Designing a nanobody against a YtzH-like protein

How does a binder grip a surface that mixes charged side chains, which are comfortable in water, with leucines that favor burial? The YtzH-like protein from Bacillaceae poses this problem at a largely helical site. Covering a charged group costs it water, so a binder must supply polar partners while also fitting the greasy patches.

Target sequence: MPLDYQNQVTLLKDLLSEHQTECCGTAAECEQIERLIKSLMVNANVNDHVKNVLMNIYDYSQSSKNASELNSHISSQQENLTHWIQEIDSFS

Starting nanobody: EVQLQASGGGLVQAGGSLRLSCAASRSSGRPLLMGWYRQAPGKQRELVASISLRGNTNYPDSVKGRFAISRDNAENTVYLQMNSLKPEDTAVYYCNTVDYDLEQFWGQGTQVTVSS

A model of the two together, with the target as the first chain:
Amino acid sequence: MPLDYQNQVTLLKDLLSEHQTECCGTAAECEQIERLIKSLMVNANVNDHVKNVLMNIYDYSQSSKNASELNSHISSQQENLTHWIQEIDSFS
Amino acid sequence: EVQLQASGGGLVQAGGSLRLSCAASRSSGRPLLMGWYRQAPGKQRELVASISLRGNTNYPDSVKGRFAISRDNAENTVYLQMNSLKPEDTAVYYCNTVDYDLEQFWGQGTQVTVSS
Repeated sequence: MPLDYQNQVTLLKDLLSEHQTECCGTAAECEQIERLIKSLMVNANVNDHVKNVLMNIYDYSQSSKNASELNSHISSQQENLTHWIQEIDSFS
Repeated sequence: EVQLQASGGGLVQAGGSLRLSCAASRSSGRPLLMGWYRQAPGKQRELVASISLRGNTNYPDSVKGRFAISRDNAENTVYLQMNSLKPEDTAVYYCNTVDYDLEQFWGQGTQVTVSS
């Protein structure tokens, strides 16, 4: 039984909020973000704006996972993280 | 594997209250998400409430304002306070966790019966 859409959105917000507040994370968290985004992207109720935000977050998770200094990269993305967390709150 | 121990169900009159609790095994680490689902006879299992590690909650409209979920992260325990119960709330209630690998685990369920 797949996770409910609202639960997937909540988990995505939790993971990004942890990066925002702690300014640190792990490669495993980046992989969790990617898995949630892939699942959300196939949902029929996801509009183009939501898809665009999810793609930006996906690119962030890819660049973070591959960064030589992950915590420095997360810290450099704080404005984007704040913006994306605000956007996630408007997902329906 | 996560082990889930649920309690608190029973029979109650309409307008009454019940409190469900469910403890997840501590050796499994902290679940990313804990929640409650319910299933009435002949119906699909539906989300009743969920709560994340950071305290973010979800409720369907049918219970919003009447049910409150909370969790104790130190004890890996989730609670569901059910107020203003209606006969339509009669169902088997299942606790659920989502682990770090996004895998779901389910308790055995507890019967909640609301009589008019």

Numbering runs sequentially along each chain and follows no antibody scheme. All structures and binding outcomes here are computational estimates, and none has been measured. Each candidate makes swaps in the nanobody, whose binding loops are CDR1, CDR2 and CDR3, and is compared with the parent sequence, the best design so far.

1. Problem: What follows from leucine in place of Ser52 and phenylalanine in place of both Asn56 and Leu102? Solution: The set is predicted to improve binding and becomes the parent sequence. In CDR2, Ser52 and Asn56 give up hydrogen bonds to target Asp14. As the binder shifts, Leu52 lies against target Asp14, Leu15 and Glu18, and Phe56 covers Asp14, Ser17 and Glu18, its backbone bonding to Glu18. In CDR3, Phe102 keeps the leucine's contacts with target Arg35 and Leu36, adding Leu11 and a backbone hydrogen bond with Leu3. Burying more surface probably outweighs the lost bonds, though no single swap can take the credit.

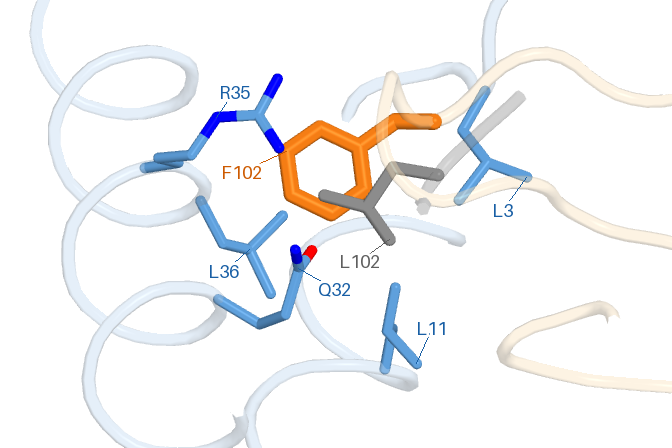
Phenylalanine in place of Leu102 near target Leu3, Leu11, Arg35 and Leu36, with the old side chain gray, the new one orange and target residues blue. Dashes in these pictures mark polar contacts in a single prediction; the description keeps to bonds found in a majority of the models.

2. Problem: How does the binder fare with serine in place of Leu32, aspartate in place of Gly55 and methionine in place of Phe56? Solution: It is a far poorer predicted binder, with no reliable placement on the target. In the parent sequence, CDR1's Leu32 touches target Leu11, while Gly55 grazes target Glu18. Aspartate may be repelled there, and methionine lacks the flat ring of Phe56.

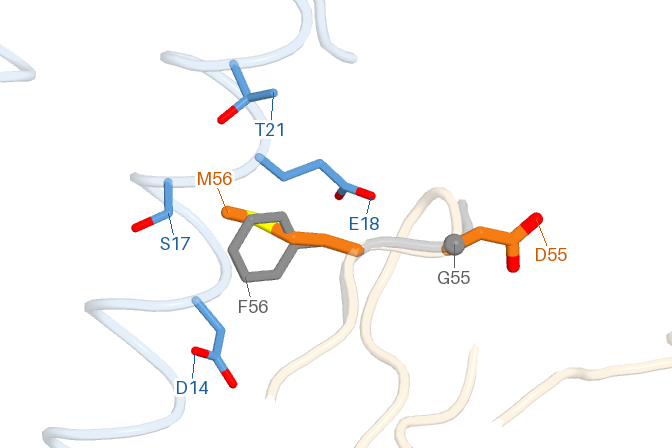
Methionine 56 and aspartate 55, laid onto the parent pose near target Asp14, Ser17 and Glu18.

3. Problem: What about tyrosine in place of Arg54, asparagine in place of Phe56 and glutamate in place of Gln104? Solution: These swaps are expected to hurt. Binder Arg54, in CDR2, forms salt bridges with target Glu18 and Glu29 and bonds to the Cys24 backbone. In the shifted pose, tyrosine merely rests on target Asp14, Leu15 and Glu18, Asn56 moves to target Thr10, and Glu104 keeps a bond to target Met1 but leaves Leu3. Losing the charge pairing is a likely cost.

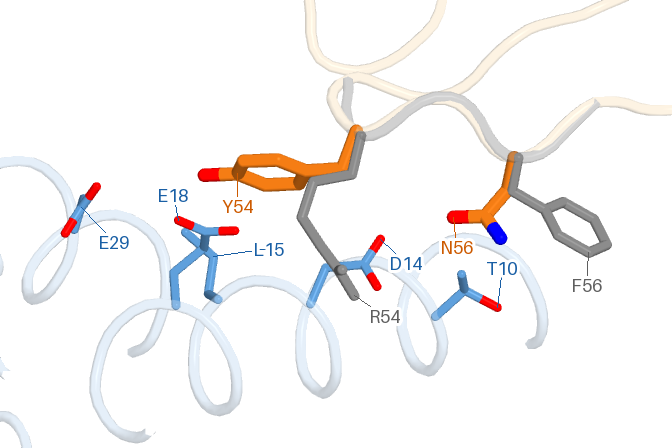
Tyrosine 54 and asparagine 56 near target Thr10, Asp14, Leu15 and Glu18, with the old binder laid onto the new pose.

4. Problem: Where do histidine in place of Leu52, threonine in place of Arg54 and isoleucine in place of Glu103 lead? Solution: The calculation strongly disfavors them and finds no dependable arrangement. Threonine is too short and uncharged to reproduce the arginine's bridges, and histidine brings polarity beside target Leu15. The parent's Glu103 contacts target Met1 and Pro2, so both loops may suffer.

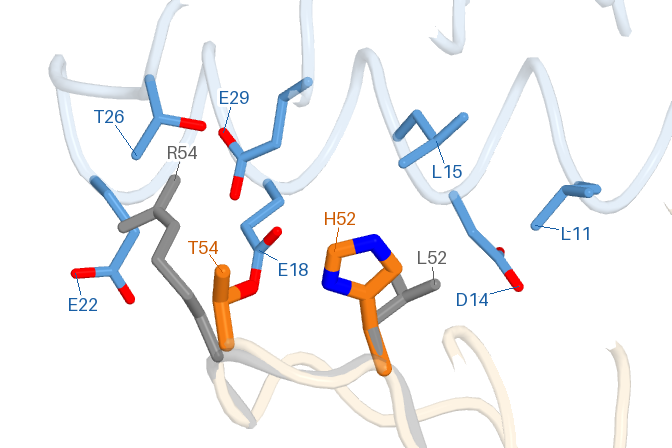
Threonine 54 and histidine 52, laid onto the parent pose near target Leu15, Glu18 and Glu29.

5. Problem: What happens with valine in place of Gly55, asparagine in place of Asp101 and valine in place of Phe102? Solution: They are predicted to impair binding severely, leaving the pose uncertain. Asparagine lacks the charge that pairs Asp101 with target Arg35, and Val102 is smaller than the ring it replaces. Valine at 55 may also strain a loop that relies on glycine's flexibility.

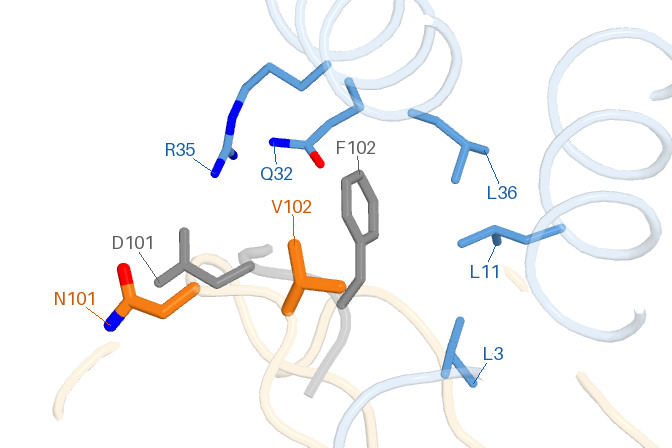
Valine 102 and asparagine 101, laid onto the parent pose near target Leu11, Arg35 and Leu36.

6. Problem: How do threonine in place of Leu52, arginine in place of Phe56 and leucine in place of Phe102 compare? Solution: This is a poorer predicted binder. The pose shifts, with Thr52 hydrogen-bonding to target Asp14 and Arg56 forming a salt bridge to it, though close to the like charge of target Lys13. Thr52 misses target Leu15, and Leu102 misses target Leu11 and Leu3. The new polar bonds apparently fail to repay the lost packing.

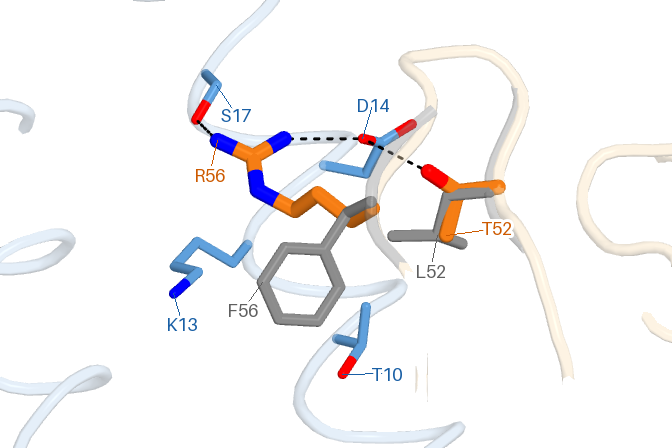
Arginine 56 and threonine 52 near target Thr10, Lys13, Asp14 and Ser17, with the old binder laid onto the new pose.

7. Problem: What comes of glycine in place of Arg54, aspartate in place of Gly55 and leucine in place of Tyr100? Solution: The combination is expected to hurt badly, and no trustworthy complex emerges. CDR2 loses a positive charge and gains a negative one beside target Glu18 and Glu29, a plausible mismatch. The effect of removing Tyr100's ring from target Gln32 cannot be separated out.

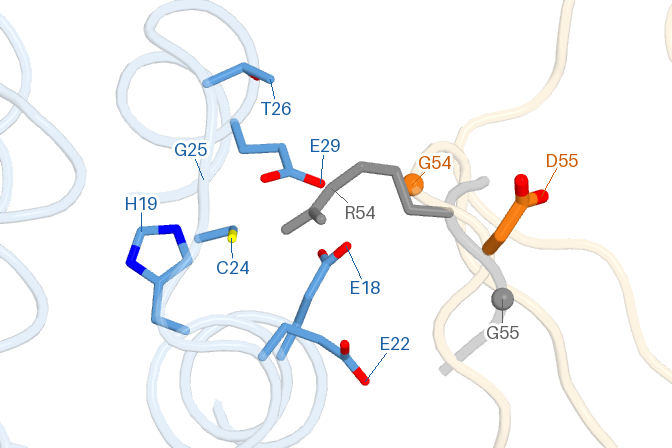
Glycine 54 and aspartate 55 near target Glu18, Glu22 and Glu29.

8. Problem: And glycine in place of Leu33, tyrosine in place of Arg54 and asparagine in place of Phe56? Solution: This candidate is heavily disfavored by the calculation, and its position is unresolved. As in candidate 3, the arginine's bridges and the ring over target Asp14 and Ser17 are removed. Binder Leu33 has no steady target contact, though it might support the loops.

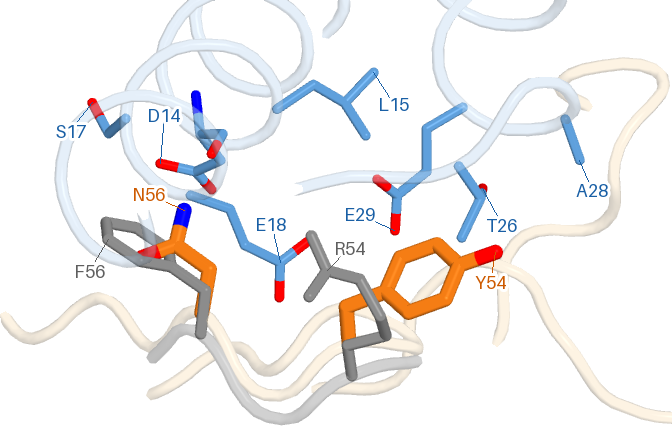
Tyrosine 54 and asparagine 56, laid onto the parent pose near target Asp14, Ser17, Glu18 and Glu29.

9. Problem: What do glycine in place of Arg54, tyrosine in place of Phe56 and glycine in place of Asn58 do? Solution: Predicted binding falls sharply, with no convincing pose. Tyrosine preserves a ring, but the glycines remove the bridges to target Glu18 and Glu29 and the hydrogen bond from Asn58 to target Asp14. They may also loosen CDR2.

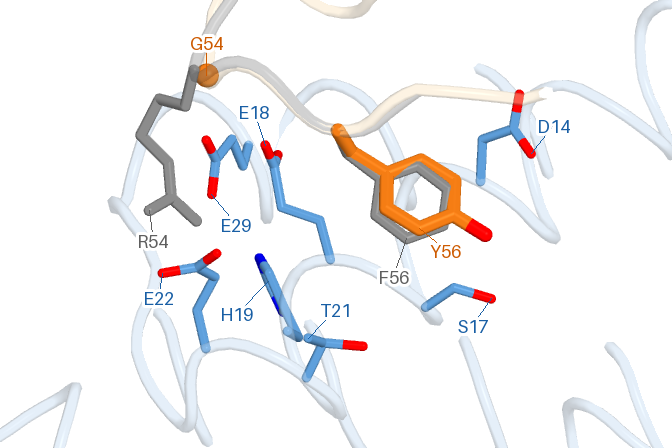
Tyrosine 56 and glycine 54, laid onto the parent pose near target Asp14, Glu18 and Glu29.

10. Problem: What is the effect of glutamine in place of Leu52, histidine in place of Arg54 and glycine in place of Asp101? Solution: The result is a much poorer predicted binder that the model cannot reliably dock. Histidine, shorter than arginine and mostly neutral, probably cannot serve the target's glutamates. Glutamine makes the contact with target Leu15 polar, and glycine offers target Arg35 no charge.

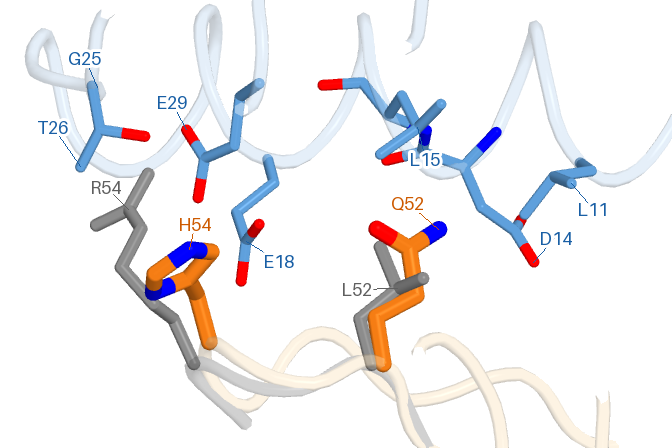
Histidine 54 and glutamine 52, laid onto the parent pose near target Leu15, Glu18 and Glu29.

11. Problem: What changes with glutamine in place of Leu32, leucine in place of Tyr100 and valine in place of Phe102? Solution: Predicted binding is about the same, so the parent sequence stays. Binder position 32 moves from target Leu11 to target Glu29 and Gln32, while Leu100 touches target Glu31, Gln32 and Arg35. Val102 retains the backbone bond with target Leu3 and meets Gln8 and Leu36. Binder Leu33 now covers target Leu11, perhaps compensating. Valine 102 alone thus seems unlikely to explain candidate 5.

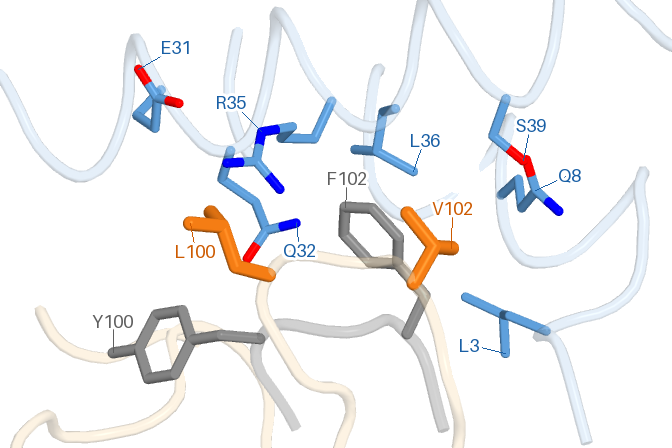
Valine 102 and leucine 100 near target Leu3, Gln8, Gln32, Arg35 and Leu36.

12. Problem: How about phenylalanine in place of Leu33, tryptophan in place of Phe56 and isoleucine in place of Val98? Solution: These are predicted to impair binding. Phe33 gains target Thr10 and Leu11, Trp56 extends to target Thr21, and Ile98 keeps valine's contact with target Leu3. Binder Asp101 loses its bridge to target Arg35, and binder Glu103 leaves target Pro2. The added bulk may disturb the fit, but the contacts do not settle the cause.

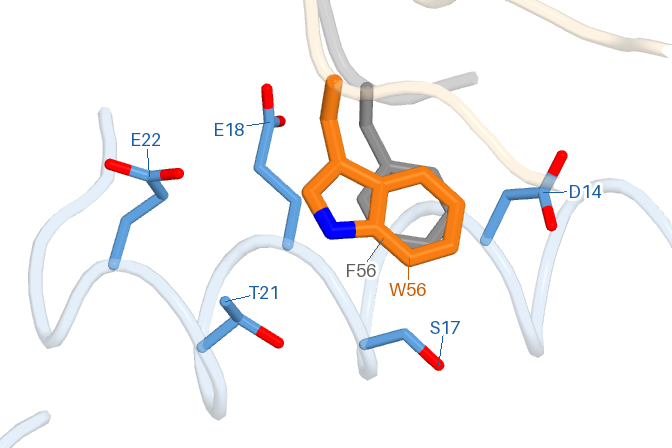
Tryptophan 56 near target Asp14, Ser17, Glu18 and Thr21.

13. Problem: What results from lysine in place of Arg54, glutamine in place of Tyr100 and alanine in place of Glu103? Solution: The calculation strongly disfavors this set. Lysine bridges to target Glu29 but loses Glu18 and the Cys24 backbone, suggesting that charge alone cannot replace arginine's broad hydrogen-bonding tip. Gln100 bonds to target Gln32, while Ala103 gives up the bond to target Met1 and may share the blame.

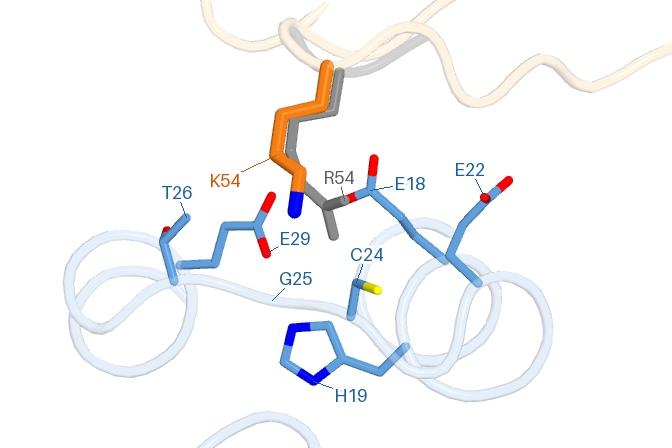
Lysine 54 near target Glu18, Cys24 and Glu29.

14. Problem: What of isoleucine in place of Leu52, phenylalanine in place of Tyr100 and tyrosine in place of Phe102? Solution: They are expected to hurt greatly, and no binding mode is credible. Isoleucine's branching may fit differently against target Leu15, and Tyr102 could push a hydroxyl toward target Leu11 and Leu36. Both are conjectures, but chemically similar residues are evidently no guarantee.

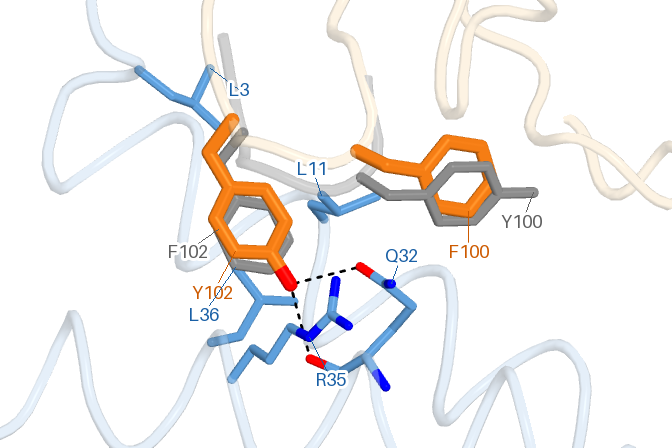
Tyrosine 102 and phenylalanine 100 near target Leu11, Gln32, Arg35 and Leu36.

15. Problem: What follows from tyrosine in place of Arg54, asparagine in place of Phe56 and leucine in place of Phe102? Solution: This is a far weaker predicted binder, with no settled pose. Positions 56 and 102 revert to their starting residues, and the bridges to target Glu18 and Glu29 go too. Weakening both loops together probably leaves too little grip.

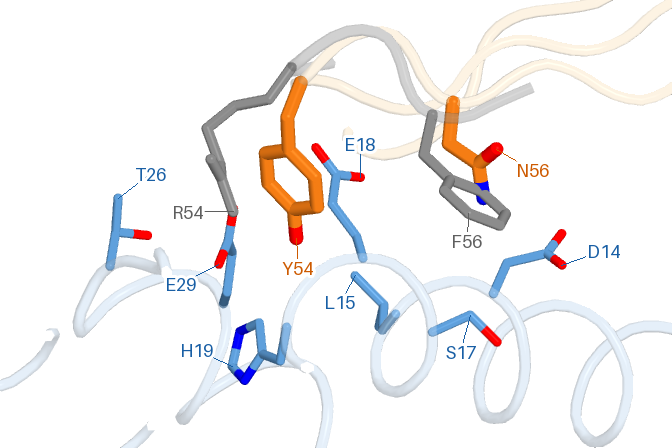
Tyrosine 54 and asparagine 56, laid onto the parent pose near target Asp14, Glu18 and Glu29.

16. Problem: How do isoleucine in place of Val98, serine in place of Tyr100 and glutamate in place of Asp101 perform? Solution: Predicted binding is essentially unchanged, and the swaps are not kept. Ile98 still touches target Leu3. Ser100 loses the contact with target Gln32 but retains the backbone bond to Arg35, while Glu101 makes no lasting contact. Neither Tyr100's ring nor Asp101's salt bridge appears essential.

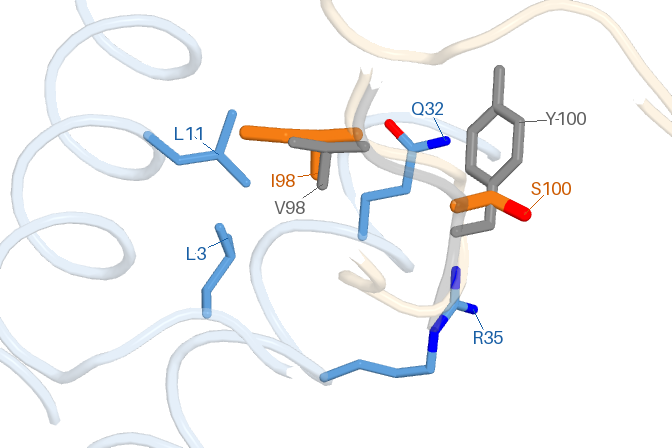
Serine 100 and isoleucine 98 near target Leu3, Gln32 and Arg35.

17. Problem: What happens with proline in place of Arg30, leucine in place of Pro31 and glutamine in place of Tyr100? Solution: The calculation favors this candidate, which becomes the parent sequence. Gln100 hydrogen-bonds to target Gln32, where tyrosine only rested, and keeps the backbone bond to target Arg35. Binder positions 30 and 31 make no steady target contact before or after, though they may reshape CDR1. The amide pairing may help, but it is never tested alone and does not rescue candidate 13.

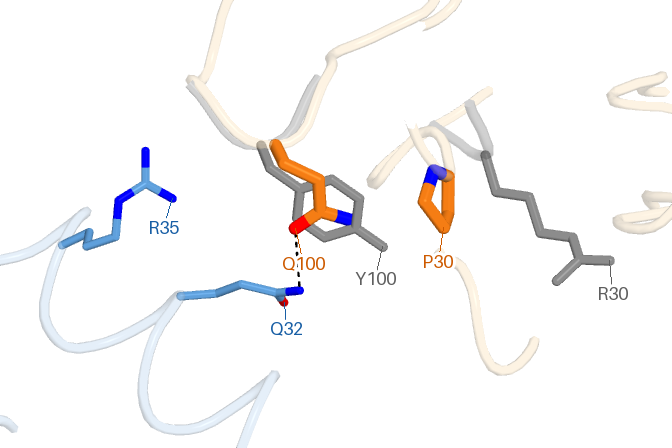
Glutamine 100 and proline 30, shown with target Gln32 and Arg35.

18. Problem: Where do glutamate in place of Arg54, serine in place of Asp101 and tryptophan in place of Phe102 lead? Solution: They are predicted to impair binding drastically, leaving no reliable pose. Glutamate probably repels target Glu18 and Glu29, serine removes the bridge to target Arg35, and tryptophan may crowd target Leu11 and Leu36.

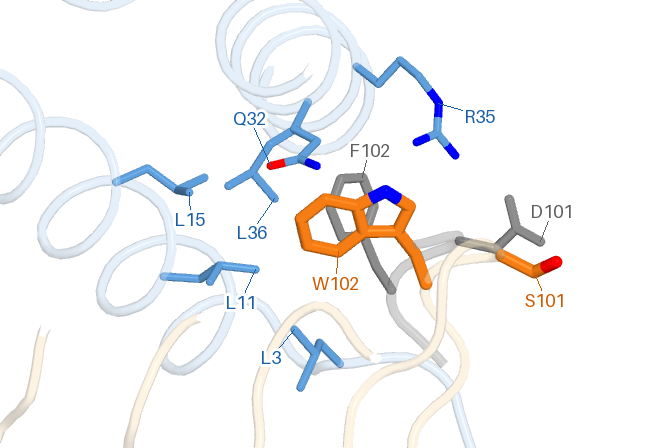
Tryptophan 102 and serine 101, laid onto the parent pose near target Leu11, Arg35 and Leu36.

The best design is candidate 17, a far better predicted binder than the start, with a confidently modelled interface. It carries Leu52, Phe56 and Phe102 from candidate 1, plus Pro30, Leu31 and Gln100.

Final nanobody: EVQLQASGGGLVQAGGSLRLSCAASRSSGPLLLMGWYRQAPGKQRELVASILLRGFTNYPDSVKGRFAISRDNAENTVYLQMNSLKPEDTAVYYCNTVDQDFEQFWGQGTQVTVSS

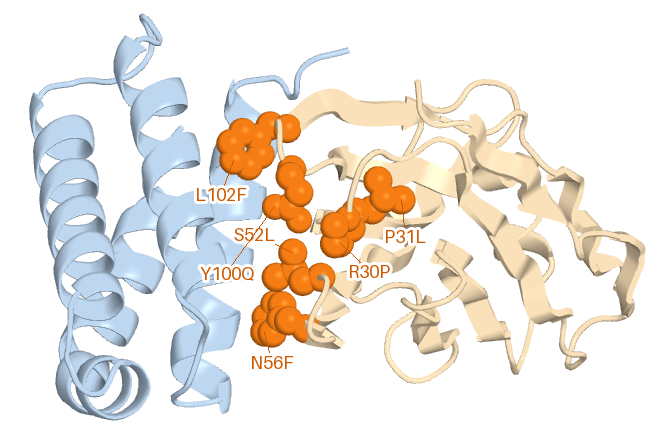
The final complex, with the target pale blue, the binder pale orange and side chains that differ from the start as orange spheres.

What does this target want? In CDR2, the predictions favor Arg54 reaching target Glu18, Glu29 and the Cys24 backbone, flanked by Leu52 against target Leu15 and Phe56 across target Asp14, Ser17 and Glu18, with glycine kept at 55. Every candidate that replaces one of these in a parent carrying them all fares worse, although always with other swaps present.

In CDR3, the predictions favor a nonpolar residue at 102 against target Leu36, with its backbone bonded to target Leu3. Phenylalanine serves in the best design, and valine is tolerated in one setting. Binder Val98, Glu103 and Gln104 hold the target's N-terminus. Positions 100 and 101 are more forgiving, with glutamine and aspartate pairing with target Gln32 and Arg35 in the final model.

The calculations argue against acidic residues at binder positions 54 and 55, against trading the packing at 52 and 56 for polar bonds, and against assuming that larger rings at 56 or 102 will fit better.